User: The target is a winged helix-turn-helix domain-containing protein from Pseudomonadaceae, and the binder is a 70-residue minibinder.
Target sequence: MTRHSSTEQDRKMIEALREGPISTIEAAQNLDIVQPPNTIRRLRNRGFDIRTNWVWQATEPGRPPHRVAKYVLMREAS
Starting binder sequence: STKKELVKKYLELIYRWRRKRRASSSSSDDDDDDYYADLMAFAQFLLENPDSMSESRLRDIVEDIQDLID

Here is the predicted structure of the unmutated complex.
């Protein structure tokens, strides 16, 4: 199935967040979430308290490093 | 490469979304700023790591952001 239901993606993300912090990369690769920032925004709009921790990732020598968002569930939706 | 071109298209669409949002609701929407930062970081990762995603997944990403704008 190649369907990318937002409801299904939201469910997968919140279930994963209950188990521990998860990065955008892990969500995209391991949970088959198309755009993790979209999923996080929808969850925040539903009242979940999700914090973004930034993790710096090294790149090739001579290129600037970039940051990766790591999401932490702080509180369930009210 | 085709993957890099898809990521460049993704970046273009993120900028277009941001411009459109700022024209209509930019004055006090901190959620838009956080979202933009997340999108840019995700896009930068993809640009630096083109093989982390399949071409089909990169097309899905582009379609997803395009649908948001449209």
């Amino acid at each position: 199935m190649t369907r990318h239901s937002s409801t299904e993606q939201d469910r997968k993300m919140i279930e994963a967040l209950r188990e521990g912090p998860i990065s955008t990369i892990e969500a995209a690769q391991n949970l088959d979430i198309v755009q993790p920032p979209n999923t996080i925004r929808r969850l925040r709009n539903r009242g979940f308290d999700i914090r973004t921790n930034w993790v710096w990732q090294a790149t090739e020598p001579g290129r600037p490093p970039h940051r990766v968002a790591k999401y932490v569930l702080m509180r369930e939706a009210s | 490469s085709t993957k890099k071109e898809l990521v460049k298209k993704y970046l273009e669409l993120i900028y277009r979304w941001r411009r459109k949002r700022r024209a209509s609701s930019s004055s006090s929407d901190d959620d838009d700023d956080d979202y933009y930062a997340d999108l840019m970081a995700f896009a930068q990762f993809l640009l630096e790591n083109p093989d982390s995603m399949s071409e089909s997944r990169l097309r899905d990403i582009v379609e997803d952001i395009q649908d948001l704008i449209d």
Every structure and every binding effect we discuss is computed; plausible as they may look, none has been measured. Take Arg57His first. Arg57 sits on the binder's third helix, where its side chain hydrogen-bonds to the backbone of the target's Ala28 and forms a salt bridge with the target's Asp32. Does the mutant bind more tightly or more loosely than the starting design?

Model: More tightly, according to the prediction, so Arg57His is carried forward and becomes the incumbent. His57 gives up the salt bridge with Asp32. In exchange it packs on Ala28 and Val34, and its side chain hydrogen-bonds to the backbone of Ile33 and Val34. A likely reason is that the smaller aromatic ring combines packing and hydrogen bonding here, which appears to be worth more than the lost charge pair.

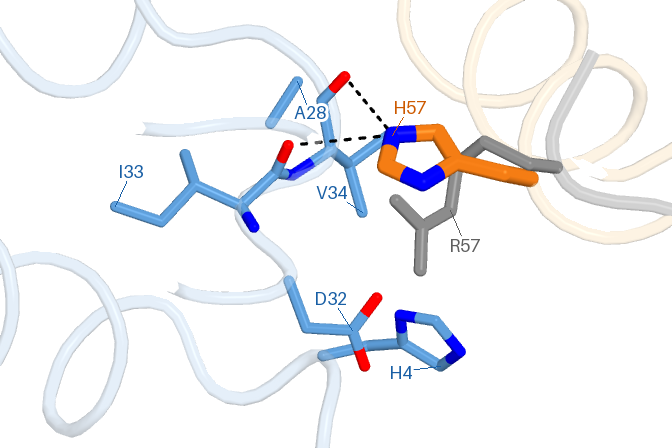
Arg57His on the binder, with the old side chain in gray, the new one in orange and the target's His4, Ala28, Asp32, Ile33 and Val34 in blue. Each close-up shows one of several predicted models, with close polar atoms joined by dashes; the text goes by what most predictions agree on, which may be fewer bonds.

User: Now Ile61Ala, also on the third helix. Ile61 packs on the target's Val34 and Gln35. True or false: this swap strengthens binding.

Model: False; the predicted binding gets much weaker, and the incumbent stays. Ala61 still reaches Gln35 but loses Val34. Elsewhere, the binder's Phe42 no longer packs on Thr24 and Ile25, and Glu48 loses a salt bridge with Arg63. The simplest inference is that alanine is too small to fill the space that isoleucine's greasy side chain occupies against Val34.

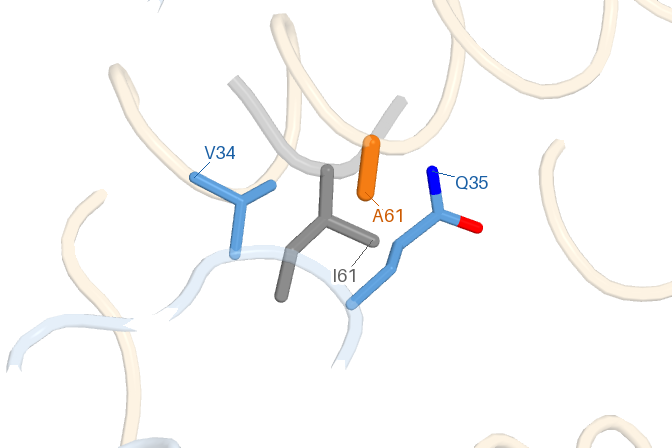
Ile61Ala on the binder, beside the target's Val34 and Gln35.

User: The following mutant has three swaps: Asp31Gln + Ser52Tyr + His57Met. Asp31, on the second helix, forms a salt bridge with the target's Arg41. Ser52, in the loop before the third helix, hydrogen-bonds through its backbone to Gln29. His57 has the contacts you just described. Beneficial, detrimental or neutral?

Model: Detrimental, and by a wide margin in the predictions, so none of the three is kept. Gln31 has no charge to pair with Arg41 and makes only glancing contact with Arg44 and Asn45. Tyr52 actually gains contact, packing on Ile25 and Gln29 and hydrogen-bonding to Gln29. Met57 keeps its packing on Val34 but loses Ala28 and both hydrogen bonds to the target's backbone. Losing polar partners at 31 and 57 may explain the drop, though the trio can't tell us which swap does the damage.

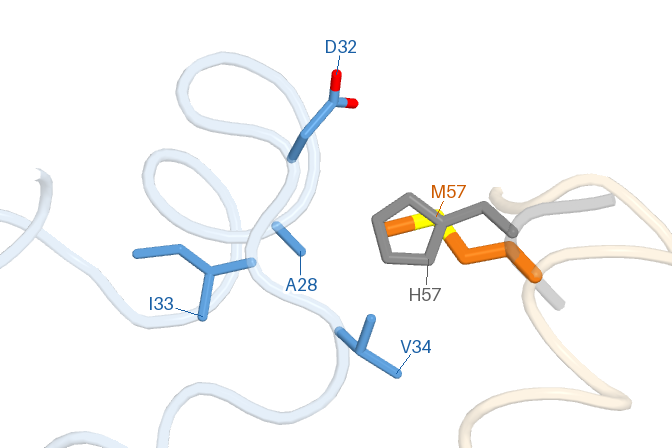
His57Met on the binder, near the target's Ala28, Asp32, Ile33 and Val34.

User: Consider Glu48Asp, near the end of the second helix. Glu48 forms a salt bridge with the target's Arg63 and packs on His66. Is the mutant a tighter or a looser binder than the incumbent?

Model: Neither; it is predicted to bind about as well, and the incumbent keeps Glu48. Asp48 holds the salt bridge with Arg63 and the packing on His66, and adds a hydrogen bond to His66. Meanwhile Asp31 loses its salt bridge with Arg41, and Asp38 its packing on Tyr71. The two acids carry the same charge and differ by one carbon in length, so a similar result is unsurprising.

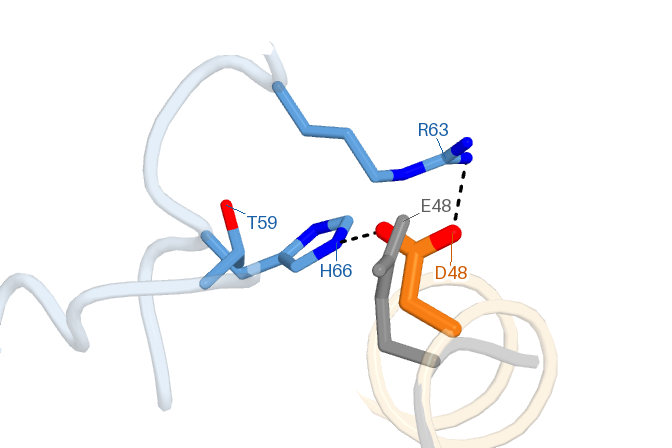
Glu48Asp on the binder, near the target's Thr59, Arg63 and His66.

User: Here is another triple, all on the second helix: Leu39Asp + Ala41Ile + Phe45Tyr. Leu39 packs on the target's Pro37, Ala41 on Trp54 and Arg67, and Phe45 on Ile25 and His66. True or false: together they improve binding.

Model: False; binding is predicted to weaken, and the incumbent stands. The local contacts look respectable. Asp39 still touches Pro37 and gains a salt bridge with Arg41, Ile41 keeps both of Ala41's partners, and Tyr45 adds Val68. However, Asp31 and Asp32 both lose their salt bridges with Arg41. One possibility is that Asp39 merely competes for a positive charge already satisfied, at the cost of a greasy side chain. The three swaps can't be separated.

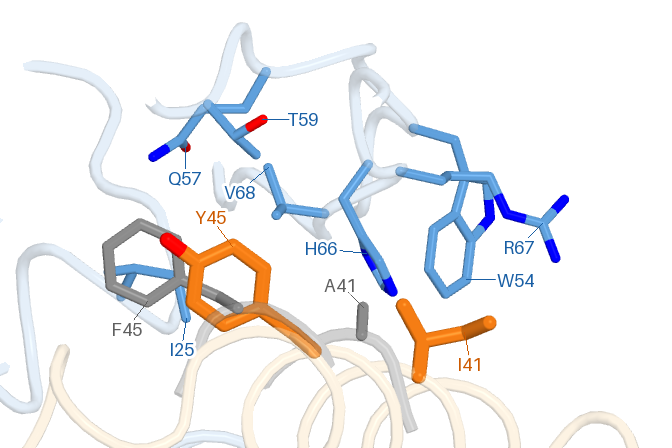
Phe45Tyr and Ala41Ile on the binder, near the target's Ile25, Trp54, Gln57, Thr59, His66, Arg67 and Val68.

User: What about Gln66Arg, toward the end of the third helix? Gln66 has no steady contact with the target. Pick a label: beneficial, detrimental or neutral.

Model: Neutral, as far as the predictions show, so Gln66 remains. Arg66 finds no steady partner on the target either. A few contacts shift elsewhere: Asp64 gains packing on Gln35 and a hydrogen bond to Asn38, while Phe42 loses Thr24. A side chain that doesn't reach the target, before or after, would be expected to matter little.

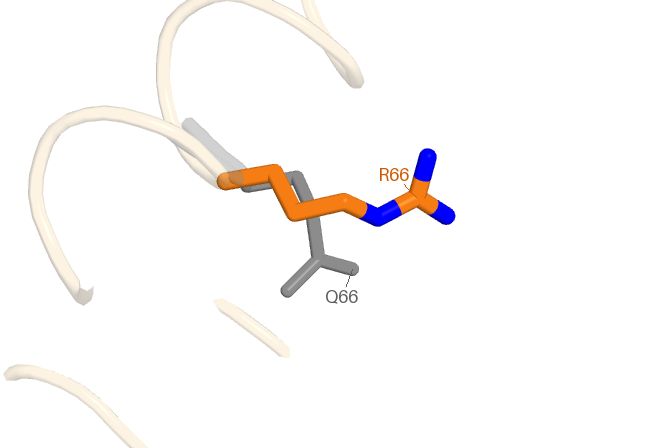
Gln66Arg on the binder, with no target residue close enough to be drawn.

User: Then Tyr35Phe, at the start of the second helix. Tyr35 packs on the target's Pro37, Asn38 and Arg41, and hydrogen-bonds to Asn38. The swap removes only the hydroxyl. Tighter or looser?

Model: Tighter, in the model's estimate, and Tyr35Phe joins Arg57His in the incumbent. Phe35 packs on the same three residues without the hydrogen bond. Asp64 now hydrogen-bonds to Asn38 instead, and Leu39 gains packing on Gln35, while Asp31 loses its salt bridge with Arg41 and Ile61 its packing on Gln35. The inference is that the ring's packing matters at this position and the hydroxyl is dispensable.

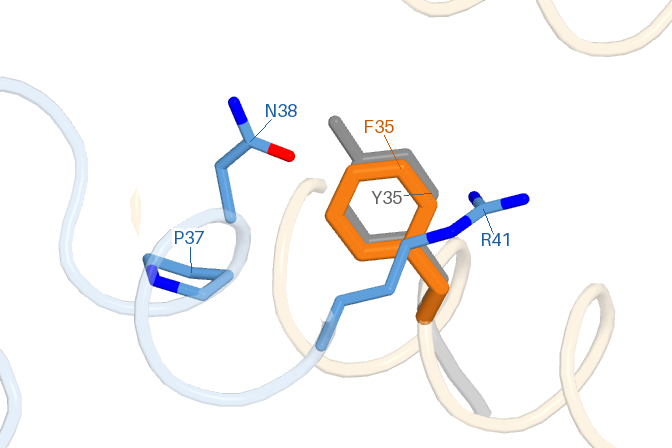
Tyr35Phe on the binder, near the target's Pro37, Asn38 and Arg41.

User: Next to consider is Asp38Ser, on the second helix. Asp38 packs on the target's Pro37 and Tyr71, forms a salt bridge with Arg44 and hydrogen-bonds to Tyr71. True or false: serine here strengthens binding.

Model: False; predicted binding is essentially unchanged, and Asp38 stays. Ser38 keeps Pro37 and the hydrogen bond to Tyr71 but, being uncharged, can't pair with Arg44. The binder's own Asp34 takes over that salt bridge and adds a hydrogen bond to Thr52, which may be why the loss costs so little.

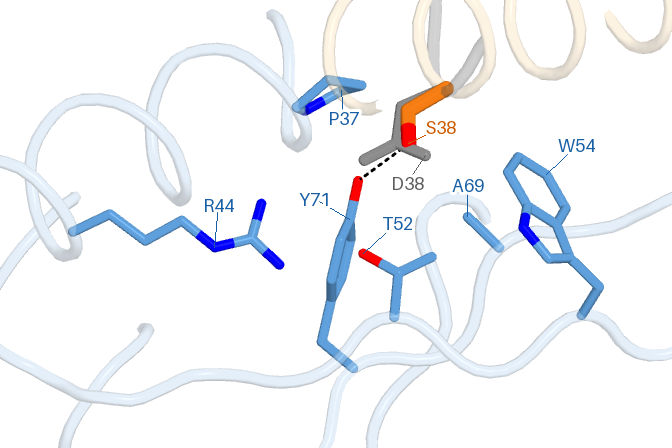
Asp38Ser on the binder, near the target's Pro37, Arg44, Thr52, Trp54, Ala69 and Tyr71.

User: Now a triple, Gln44Glu + Glu48Asp + Asp60Leu. Gln44, on the second helix, has no steady contact. Glu48 forms its salt bridge with Arg63. Asp60, on the third helix, packs on Val34. Beneficial, detrimental or neutral?

Model: Beneficial, by prediction, so all three swaps enter the incumbent. Glu44 only grazes His66. Asp48 trades the salt bridge for packing on His66 and a hydrogen bond to it. Leu60 packs on both His4 and Val34. Beyond the swapped positions, Asn49 gains Thr59 and Leu68 gains Asn38, while Ala41 loses Arg67. Glu48Asp made no real difference alone in an earlier background, so Leu60, a greasy side chain facing Val34, is a plausible contributor, but no mutant tests it by itself.

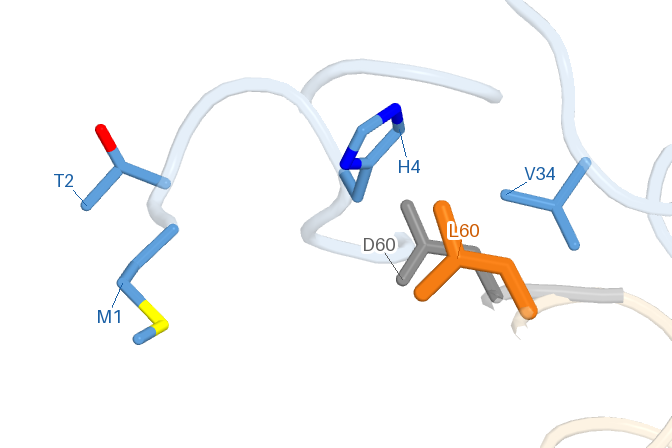
Asp60Leu on the binder, near the target's Met1, Thr2, His4 and Val34.

User: Try Leu39Ile + Phe42Tyr + Leu68Lys. In the incumbent, Leu39 packs on Gln35 and Pro37. Phe42, on the same helix, packs on Thr24, Ile25, Ala28, Pro36 and Pro37. Leu68, near the end of the third helix, packs on Asn38. Does this mutant hold the target more tightly or more loosely?

Model: Far more loosely, the predictions say, and the incumbent is unchanged. Ile39 keeps Pro37 but loses Gln35. Tyr42 loses Pro37, though its side chain gains a hydrogen bond to the backbone of Val34. Lys68 hydrogen-bonds to Asn38 but sits close to Arg41, another positive charge. That repulsion may contribute, but the blame can't be divided among the three swaps.

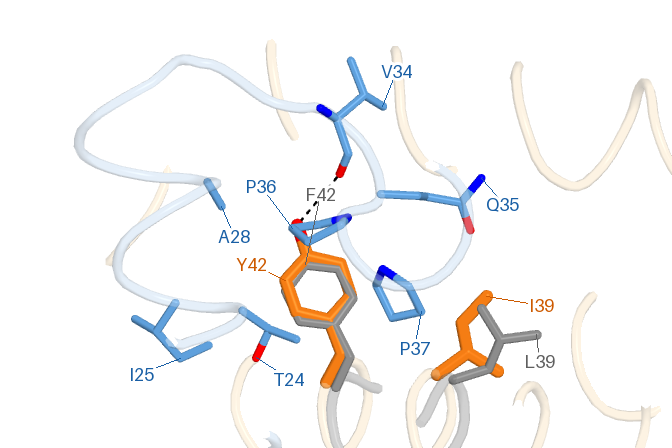
Phe42Tyr and Leu39Ile on the binder, near the target's Thr24, Ile25, Ala28, Val34, Gln35, Pro36 and Pro37.

User: Back to position 44 with Glu44Asp. Glu44 does no more than graze His66. True or false: the shorter acid strengthens binding.

Model: False; the predicted strength is about the same, and Glu44 stays. Asp44 makes the same faint contact with His66. With so little touching the target and the charge preserved, there is little for the swap to change.

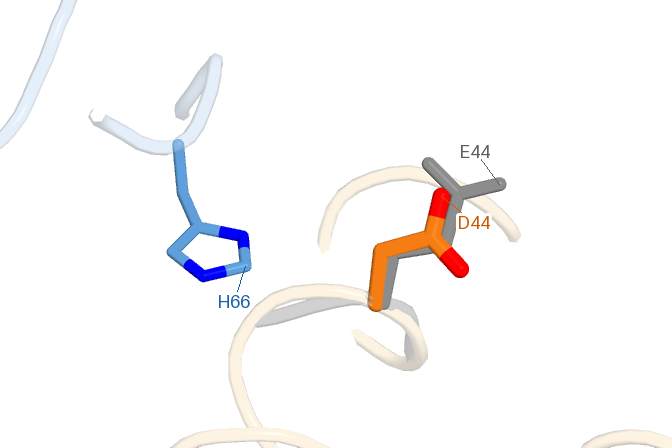
Glu44Asp on the binder, near the target's His66.

User: And Phe42Lys alone? Phe42 still packs on Thr24, Ile25, Ala28, Pro36 and Pro37. Which label fits: beneficial, detrimental or neutral?

Model: Detrimental, with a large predicted loss, so Phe42 is retained. Lys42 keeps only Thr24 and adds a hydrogen bond to Gln35. Packing on Ile25, Ala28 and both prolines is gone, and Leu68 loses Asn38 as well. The likely reason is that a flexible, charged chain is a poor substitute for an aromatic ring against this largely nonpolar patch. This time the swap stands alone, so the loss belongs to it.

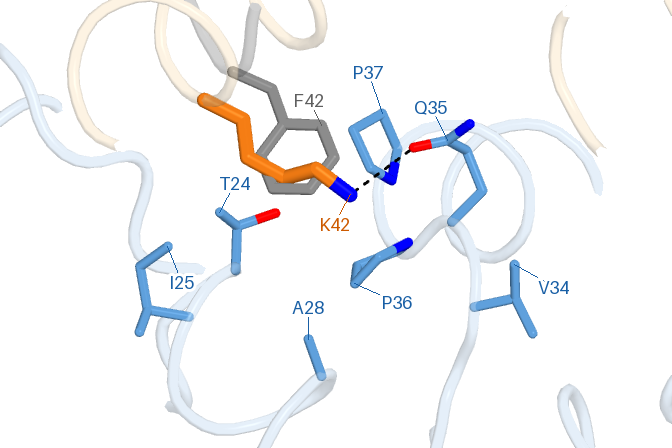
Phe42Lys on the binder, near the target's Thr24, Ile25, Ala28, Val34, Gln35, Pro36 and Pro37.

User: Consider three swaps on the third helix, His57Arg + Ile61Met + Leu68Val. His57 packs on Ala28 and Val34 and hydrogen-bonds to the backbone of Ile33 and Val34. Ile61 packs on Val34, and Leu68 on Asn38. Tighter or looser than the incumbent?

Model: Looser, by the predictions, and nothing is carried forward. Arg57 returns to its original contacts, the hydrogen bond to Ala28's backbone and the salt bridge with Asp32. Met61 still packs on Val34, while the shorter Val68 barely reaches Gln35 and Asn38. Leu60 also loses His4. The result agrees with the earlier preference for histidine over arginine, but the other two swaps may share the cost.

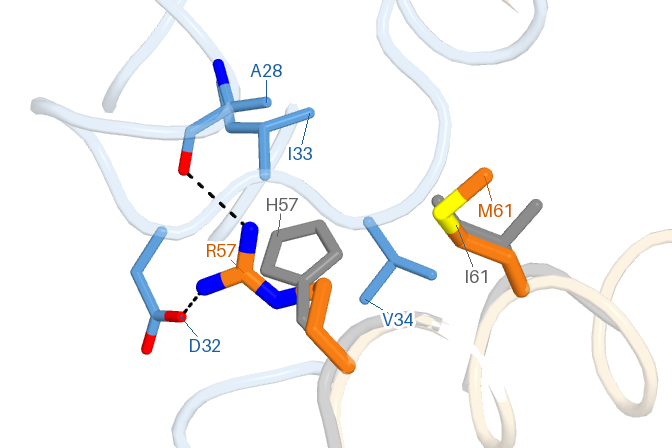
His57Arg and Ile61Met on the binder, near the target's Ala28, Asp32, Ile33 and Val34.

User: Position 44 again, now Glu44Ser, which removes the charge altogether. Glu44's only contact is still that light one with His66. True or false: binding improves.

Model: False; no real change is predicted, and the incumbent keeps Glu44. Ser44 touches His66 just as lightly. It seems that neither charge nor length counts for much where the side chain hardly meets the target.

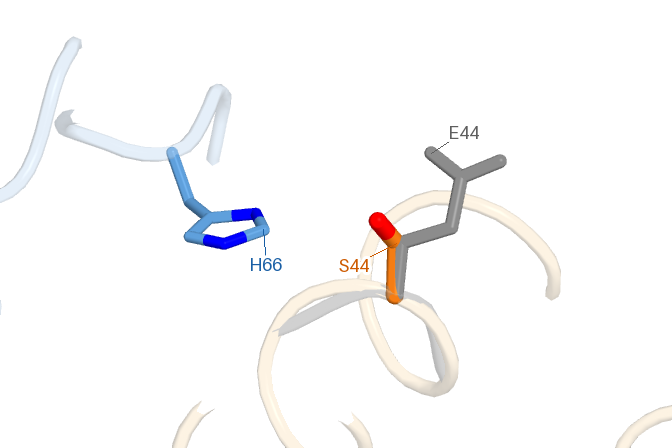
Glu44Ser on the binder, near the target's His66.

User: Met53Asp moves us to the loop before the third helix. Met53 packs on the target's Ala28 and Gln29. Beneficial, detrimental or neutral?

Model: Detrimental, and severely so in the predictions; Met53 stays. Asp53 has no steady contact with the target. The effects spread to neighbors, as Phe42 loses Thr24 and Ile25, and Phe45 loses Gln57. A short, charged side chain probably can't replace methionine's long, greasy one against Ala28.

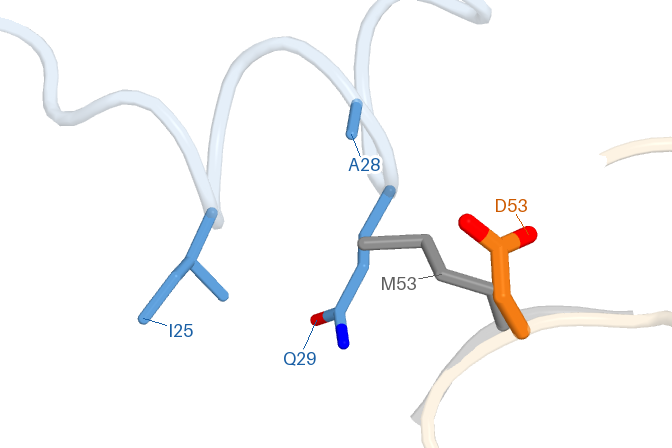
Met53Asp on the binder, near the target's Ile25, Ala28 and Gln29.

User: Now Asp38Glu + Phe45Arg + Asn49Gln. Asp38 packs on Pro37 and Tyr71 and hydrogen-bonds to Tyr71. Phe45 packs on Ile25, Gln57, Thr59 and His66. Asn49, in the loop after the second helix, packs on Thr59. Does the mutant bind more tightly or more loosely?

Model: Neither; the prediction puts it level with the incumbent, which stays as it is. Glu38 reaches further, packing on Pro37, Thr52, Trp54 and Tyr71, with a salt bridge to Arg44 and hydrogen bonds to Thr52 and Tyr71. Arg45 packs on Ile25, His66 and Val68 but gives up Gln57 and Thr59, and Gln49 has no steady contact. Glu38's gains may offset losses at the other two positions, but the combined result can't confirm that.

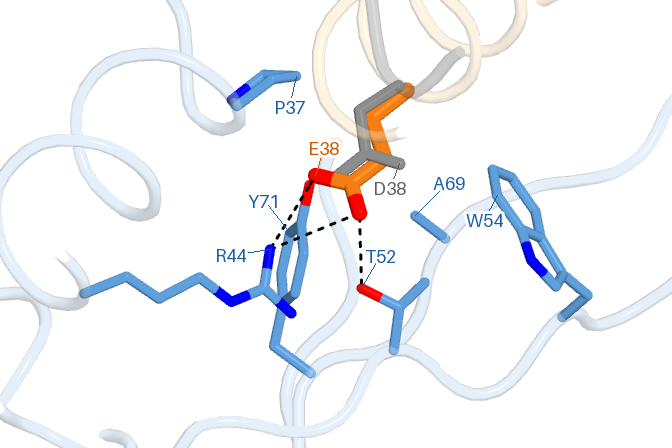
Asp38Glu on the binder, near the target's Pro37, Arg44, Thr52, Trp54, Ala69 and Tyr71.

User: Which design stands as the best overall, then?

Model: The incumbent carrying Arg57His, Tyr35Phe, Gln44Glu, Glu48Asp and Asp60Leu. It is predicted to bind far better than the starting design.
Best binder sequence: STKKELVKKYLELIYRWRRKRRASSSSSDDDDDDFYADLMAFAEFLLDNPDSMSESHLRLIVEDIQDLID

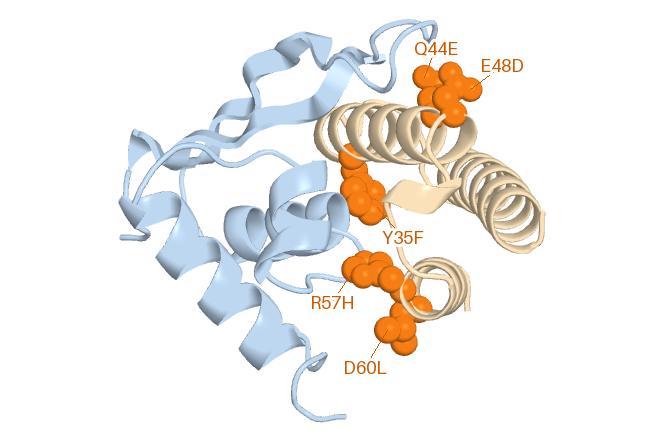
The whole complex, with the target in pale blue, the binder in pale orange and the side chains that differ from the start as orange spheres.

User: What does this target want from a binder?

Model: The predictions favor a greasy core on the binder's second and third helices and the loop between them, set against the target's Ile25, Ala28, Val34, Pro36 and Pro37. Phe42 is central: lysine alone is very costly there, and tyrosine appears only in a failed trio. Ile61 needs its bulk against Val34, since alanine fails badly, and Met53 needs a long nonpolar chain rather than aspartate. At 35, an aromatic ring without the hydroxyl is preferred over Pro37, Asn38 and Arg41.

Position 57 favors histidine, which packs and also hydrogen-bonds to the target's backbone. Arginine is weaker in the direct comparison, and methionine appears only in a losing trio. Leucines at 39, 60 and 68 look sensible, but the evidence for them comes entirely from combined swaps. Position 45 is unsettled too: tyrosine appears in a weaker trio, arginine in a neutral one.

Polar side chains suit the edges. Position 38 accepts aspartate or serine near Tyr71, and perhaps glutamate; position 48 accepts either acid near His66. Positions 44 and 66 matter little. What to avoid, on these predictions, is trimming or charging the greasy core. Adding positive charge near the target's Arg41 also looks risky, though that rests on a single combined mutant.